Scientist: The target is a DUF2835 domain-containing protein from a Gammaproteobacteria bacterium: MANKTYIFALDIDAEAYRRLYAGQVKDVLARATNGQNVRFPASALRCFVSHDGVQGVFEIEVSDDNRLLELRRKNHL

The starting nanobody, numbered sequentially like the target, is: EVQLVESGGGVVQPGGSLRLSCAASGSTFSRSHLAWYRQAPGKQRELVALISSRGNTFSADSVKGRFTISRVNAKDTVYLQMNSLRPEDTALYYCYMLKATYGSASDYWGQGTLVTVSS

Predicted starting complex, target first:
């Protein structure tokens, strides 16, 4: 059983993130570098939020049955 | 609509350098994420480097320290500086643009520019 990883960029401004977190939309849809769309809970971004929202390059690791295992920042700050 | 035009490919000897350029037209380049991919014969296409709309970068381990992605928004152009080239870097290199909001995405691919590293 092998975990899967996907890499994507995000540029979510603060207003957009507040709308996501406020419960109107519970998931983020991101386009990974391999062309696939990846959907994950908006709450997973909480530790990456700044006053400007969420920006950067991220890697998501999921199990072979697509359960979220970890979300990591991959870009240099 | 959006067009991506690559240039800078060619034939070089091992240890040489090339700079790839990709000029975008018909888009809001500054809000887009840009990347370079490559595909060698018989292999799957792979990410080489990515630069976000805010300038955050990521590079594949195979090219880290040798290749540098950069962008100049005033010119609507993304670059790939390739140093210390090796035969295994031989591939067709594609420019990629992702115009994304959190709820939708449009992606665009260039036609590719060939890089050949041989003695």
């Amino acid at each position: 059983m092998a975990n899967k990883t996907y890499i994507f960029a995000l540029d979510i401004d603060a207003e957009a993130y507040r709308r996501l977190y406020a419960g109107q939309v519970k998931d983020v849809l991101a386009r990974a570098t391999n062309g696939q769309n990846v959907r994950f809970p908006a709450s997973a971004l909480r530790c990456f939020v700044s006053h400007d929202g969420v920006q950067g390059v991220f890697e998501i690791e999921v199990s072979d049955d697509n359960r979220l295992l970890e979300l990591r920042r991959k870009n240099h700050l | 609509e959006v067009q991506l035009v690559e240039s800078g490919g060619g034939v070089v000897q091992p240890g040489g350098s090339l700079r790839l350029s990709c000029a975008a037209s018909g888009s809001t380049f500054s809000r887009s994420h840009l990347a370079w991919y490559r595909q060698a014969p018989g292999k799957q296409r792979e990410l080489v480097a990515l630069i976000s709309s805010r300038g955050n970068t990521f590079s594949a381990d195979s090219v880290k320290g040798r290749f540098t992605i950069s962008r100049v928004n005033a010119k609507d152009t993304v670059y790939l500086q390739m140093n210390s080239l090796r035969p295994e870097d031989t591939a067709l290199y594609y420019c990629y643009m992702l115009k994304a909001t959190y709820g939708s995405a449009s992606d665009y691919w260039g036609q590719g520019t060939l890089v050949t590293v041989s003695s």

Colleague: All structures and binding changes here are computed predictions, not laboratory measurements.

Scientist: What happens with the binder mutations T57L in CDR2 and Y102D in CDR3?

Colleague: The modelled interaction gets weaker. The pair removes a hydroxyl and trades an aromatic ring for a negative charge, but neither the start nor this variant has a reliable placement on the target, so contacts cannot explain it.

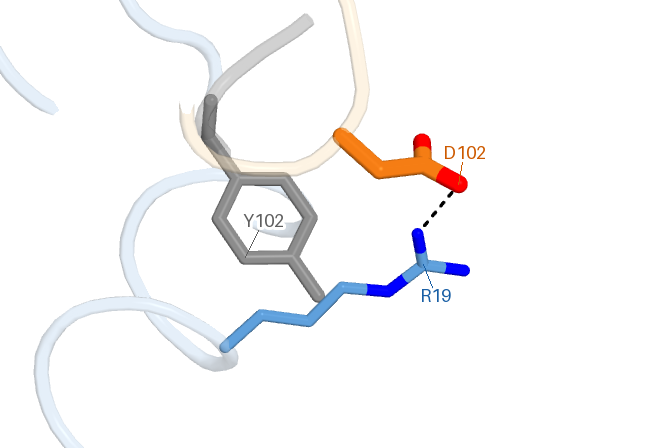
Y102D near target R19, with the old binder laid onto the new pose, the old side chain gray, the new one orange and target residues blue. The close-ups each come from a single predicted structure, whose polar contacts are dashed; the description keeps to bonds found in a majority of the models.

Scientist: What about L50F, S53T and F58P, all in CDR2?

Colleague: That variant comes out behind the start in the prediction. Proline restricts the backbone and removes a backbone hydrogen-bond donor, a possible cost, but the pose stays uncertain and I cannot single out one mutation.

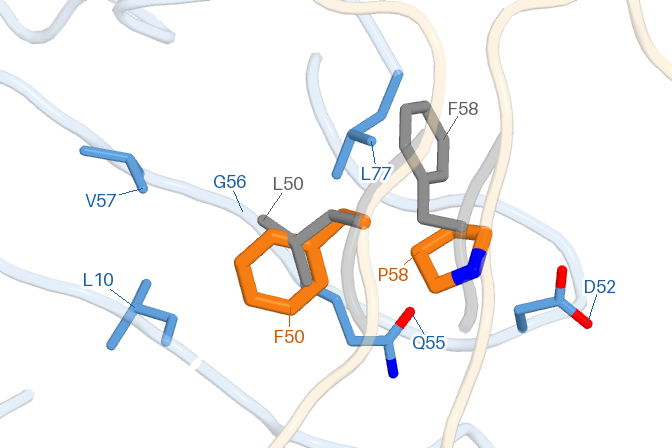
F58P and L50F with target L10, D52, Q55, G56, V57 and L77, the old binder laid onto the new pose.

Scientist: And L50Y in CDR2 together with Y102D?

Colleague: Computed binding goes down, again without a dependable pose. Both variants carrying D102 trail the start, though each has another mutation too.

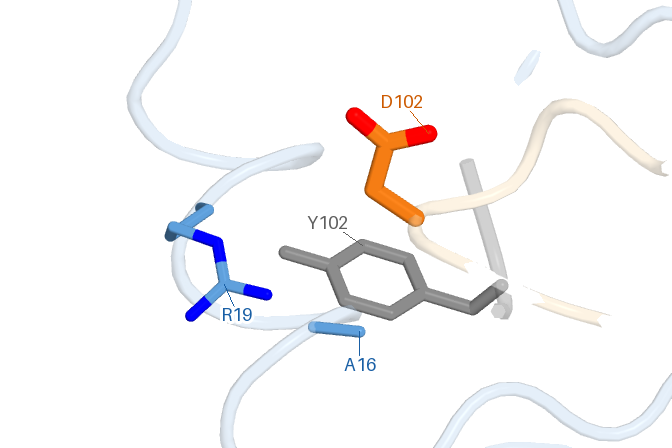
Y102D with target A16 and R19, the old binder laid onto the new pose.

Scientist: Suppose CDR2 takes L50H and S53R.

Colleague: The pair is predicted to impair binding. It puts a polar ring in place of leucine and a long cation in place of serine, with no trustworthy contacts to show which matters.

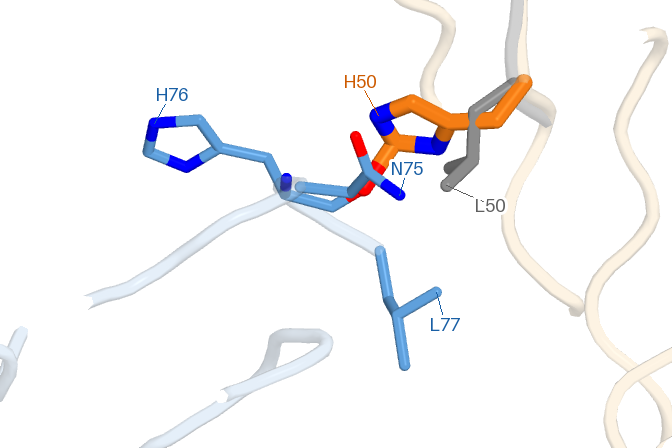
L50H with target N75, H76 and L77, the old binder laid onto the new pose.

Scientist: How do S52Y, R54L and N56S fare in the same loop?

Colleague: They fall behind the start in the prediction. CDR2 gains a bulky ring and loses a positive charge, and the binder still finds no settled position.

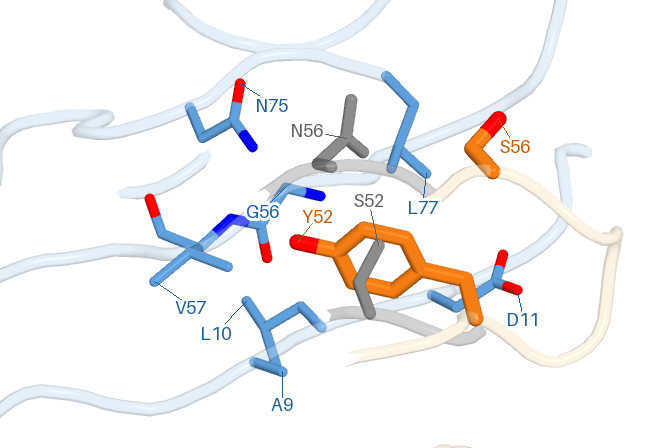
S52Y and N56S with target A9, L10, D11, G56, V57, N75 and L77.

Scientist: What does S104I do alone in CDR3?

Colleague: It lowers computed binding. Isoleucine offers more greasy surface than serine, but no reliable pose shows a partner for it.

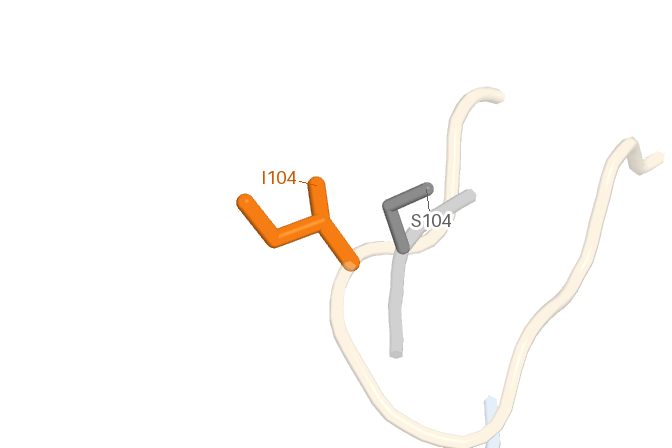
S104I, with no target residue close enough to be drawn.

Scientist: And S53R and F58I in CDR2, with Y102N in CDR3?

Colleague: The modelled interaction is weaker than the start's. The binder gives up aromatic rings in both loops, though the docking is too uncertain to blame either loss.

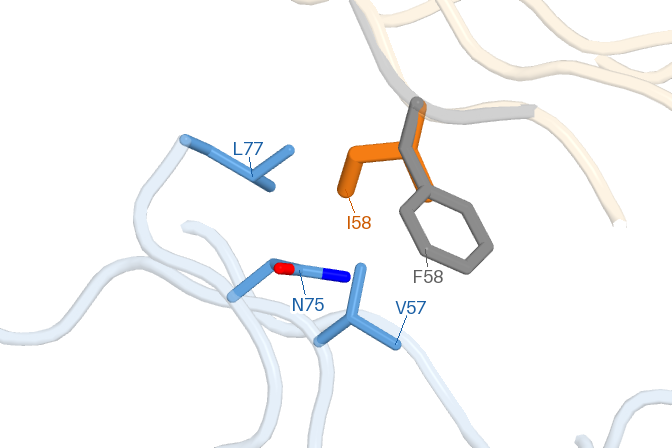
F58I with target V57, N75 and L77, the old binder laid onto the new pose.

Scientist: What about Y102T by itself?

Colleague: It is predicted to impair binding, so the start remains the running best. There are still no dependable contacts, but this isolated mutation suggests that tyrosine supplies something the smaller threonine cannot.

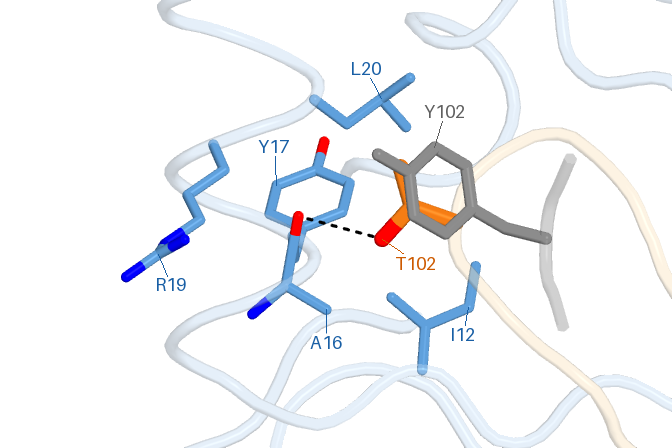
Y102T with target I12, A16, Y17, R19 and L20.

Scientist: What about its CDR3 neighbour, with G103Q?

Colleague: Computed binding goes up sharply, and this becomes the running best. The binder now takes a defined pose, with Q103 only brushing target V25 and L29. So light a touch hardly explains the gain. Replacing flexible glycine may instead steady the loop, where Y102 now rests against target I12, A16 and L20 and makes a backbone-to-backbone hydrogen bond with L29.

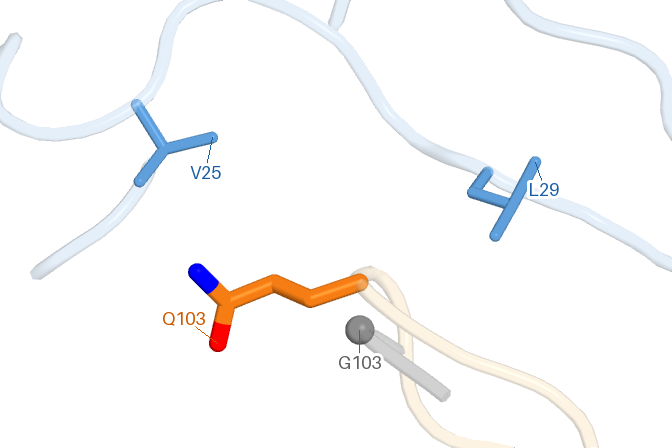
G103Q with target V25 and L29.

Scientist: On that background, what do N56S, Y96R and Y102I do?

Colleague: The modelled interaction gets much weaker, and the defined pose is lost. In the running best, binder N56 lies against target G56 and N75, Y96 grazes R31, and Y102 covers a hydrophobic patch. Isoleucine may not fill the ring's place, and R96 could repel target R31, but the effects cannot be separated.

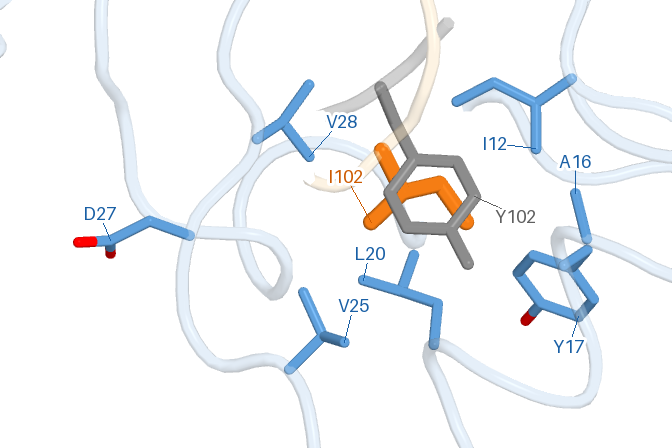
Y102I with target I12, A16, Y17, L20, V25, D27 and V28.

Scientist: And N56Y, T101S and Y102F?

Colleague: Computed binding is about level, so the running best stays. The larger Y56 keeps target G56 and N75 and adds Q55 and L77, while S101 skims L29 as threonine did. F102 retains I12, A16 and L20 but loses the backbone hydrogen bond to L29. Gains and losses may cancel, and the ring seems able to cover that patch without its hydroxyl.

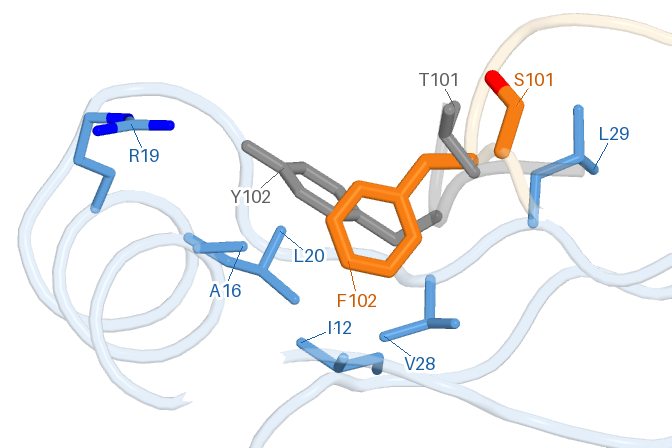
Y102F and T101S with target I12, A16, R19, L20, V28 and L29.

Scientist: What follows from combining S53T, S104I and A105V?

Colleague: The combination comes out ahead in the prediction and is the new running best. T53 keeps serine's hydrogen bond to target D11 and also presses against that residue, plausibly thanks to its extra methyl. V105 reaches target L29 as well as R31, which alanine already met. I104 only grazes L29, as serine did.

Elsewhere, binder H33 gains target L10, and N56 loses G56. Y102 leaves A16 and L20, picking up L10 and a hydrogen bond to the D11 backbone. Slightly larger side chains may fit more snugly, but none earns the credit alone, and S104I by itself lowered computed binding in the starting design.

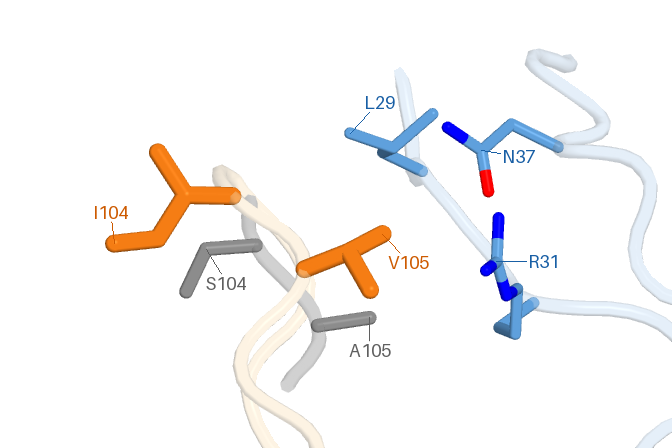
A105V and S104I with target L29, R31 and N37.

Scientist: How about S52Y with Y102H?

Colleague: Computed binding drops steeply, and no reliable pose remains. In the running best, S52 just reaches target A9, while Y102 contacts L10, D11, I12 and V28 and hydrogen-bonds to the D11 and L29 backbones. Tyrosine might crowd position 52, and the smaller, more polar histidine might suit that mostly hydrophobic surface poorly.

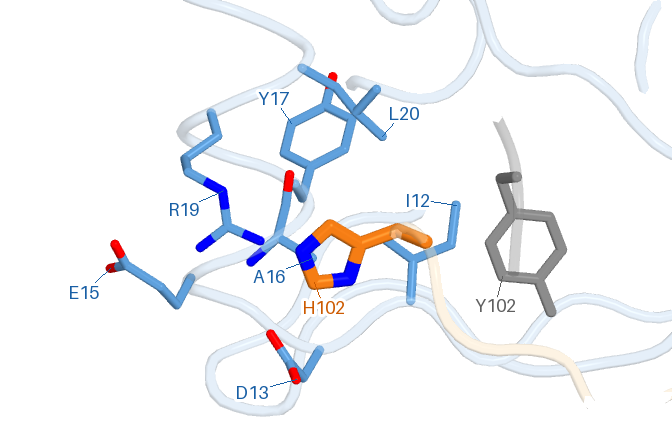
Y102H with target I12, D13, E15, A16, Y17, R19 and L20, the variant laid onto the earlier design's pose.

Scientist: What about H33R in CDR1, along with F58Y and Y96W?

Colleague: This variant falls far behind in the prediction and loses its defined placement. H33 had lain against target A9 and L10, hydrogen-bonding to the A9 backbone. F58 had met I7, V57 and K74, and Y96 had brushed R31. Every replacement is larger, so crowding is plausible, particularly where a long, charged arginine replaces the compact histidine. None is isolated here.

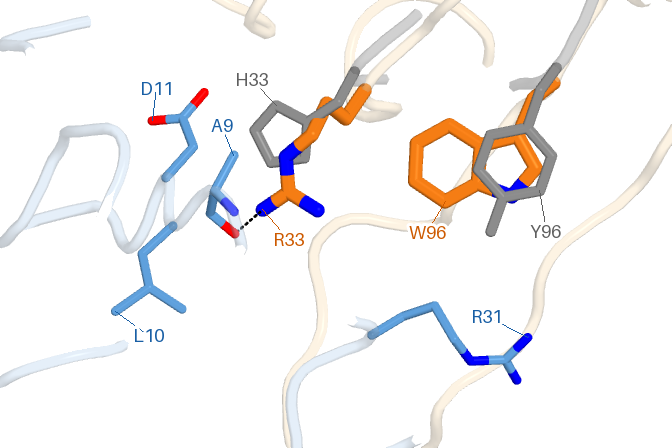
H33R and Y96W with target A9, L10, D11 and R31.

Scientist: And S52R alone?

Colleague: It is predicted to impair binding severely. Serine's light contact with target A9 gives way to an uncertain pose. I infer that there is little room against this strand, which also fits both variants carrying Y52.

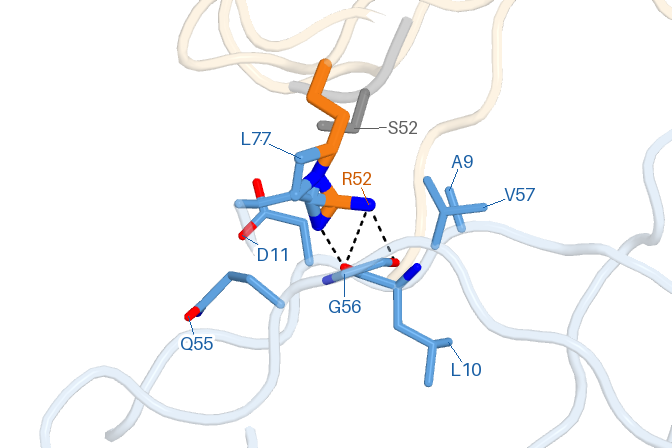
S52R with target A9, L10, D11, Q55, G56, V57 and L77.

Scientist: What happens with S52T and T101G?

Colleague: The modelled interaction gets stronger, making this the running best. T52 lightly touches target G56 and V57 as well as A9, while G101 grazes L29 as threonine did. Y102 returns to the helical A16 and L20, giving up L10 and D11, including the hydrogen bond to D11. An added methyl may suit the small space at 52, and glycine may let CDR3 settle differently, but the credit belongs to the pair.

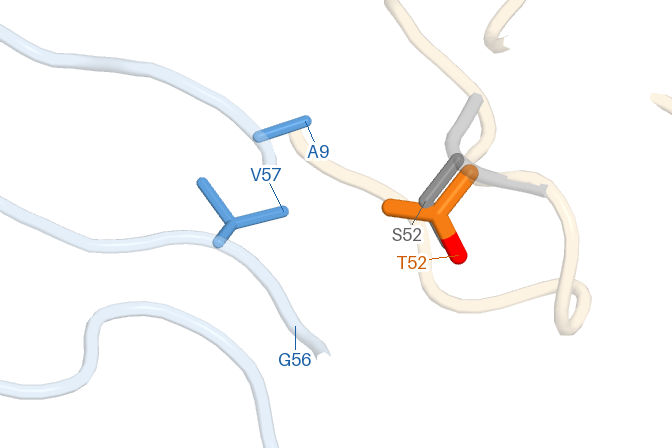
S52T with target A9, G56 and V57.

Scientist: What does G101P do from there?

Colleague: Computed binding goes down a long way. Both residues merely skim target L29, so that contact doesn't explain it. Proline's ring may forbid a backbone shape needed beside Y102, one that glycine, serine and threonine can adopt.

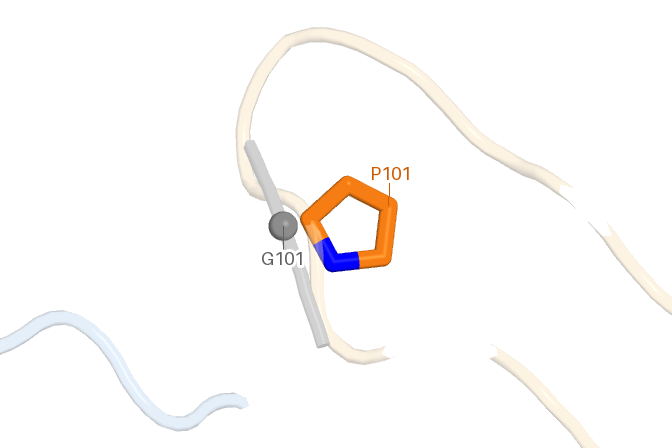
G101P, with no target residue close enough to be drawn.

Scientist: And I104F in CDR3?

Colleague: Predicted binding is essentially unchanged, and I104 stays. Phenylalanine makes the same glancing contact with target L29, suggesting that extra bulk here finds little more to hold.

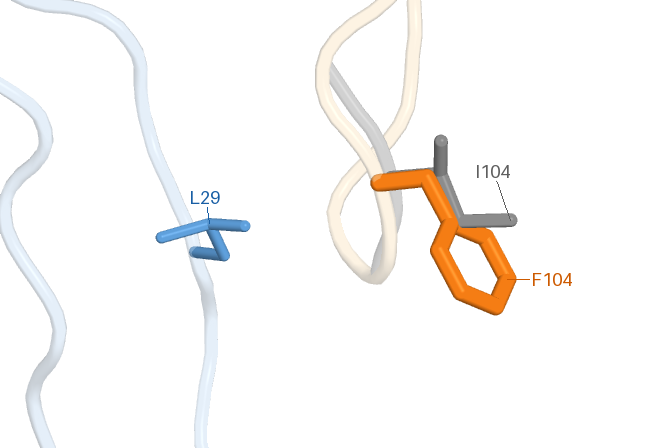
I104F with target L29.

Scientist: What about G101W?

Colleague: It comes out behind the running best in the prediction. Tryptophan makes no lasting target contact, losing even glycine's brush with L29. Binder Q103 gains a hydrogen bond to the target D27 backbone, but H33 loses L10. The large ring may shift the loop without adding packing of its own.

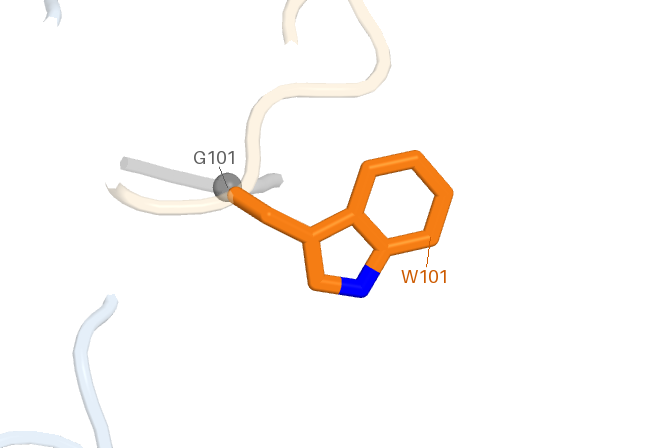
G101W, with no target residue close enough to be drawn.

Scientist: Which design is best overall?

Colleague: The one carrying S52T, S53T, T101G, G103Q, S104I and A105V, which has a confidently modelled interface and far stronger predicted binding than the start: EVQLVESGGGVVQPGGSLRLSCAASGSTFSRSHLAWYRQAPGKQRELVALITTRGNTFSADSVKGRFTISRVNAKDTVYLQMNSLRPEDTALYYCYMLKAGYQIVSDYWGQGTLVTVSS

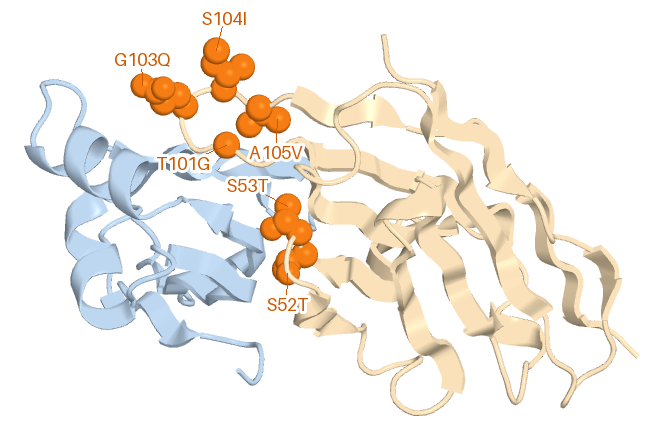
The whole final complex, with the target pale blue, the binder pale orange and side chains that differ from the start as orange spheres.

Scientist: So what does this target want from a binder?

Colleague: The predictions favor an aromatic ring at binder position 102 against target I12, A16 and L20, with tyrosine also keeping the backbone hydrogen bond to L29. Around it, they favor glutamine over glycine at 103 and a small, non-proline residue at 101, while 104 accepts isoleucine or phenylalanine. Binder V105 lies against target L29 and R31, and R31 also meets binder L98 and forms a salt bridge with D107.

Along the target strand from I7 to D11, the favored design places H33 on A9 and L10, L50 on A9, and hydrophobic F58 on I7 and nearby V57. It has small threonines at 52 and 53, with T53 hydrogen-bonding to target D11 and R54 supplying that acid's opposite charge. Binder N56 meets target N75, and framework Y37 and L47 rest on T33, with Y37 hydrogen-bonding to its backbone. Several of these roles rest on modelled contacts alone.

The predictions argue against bulk at 52, proline or tryptophan at 101, and smaller or more polar replacements at 102, although most of those at 102 came alongside other mutations.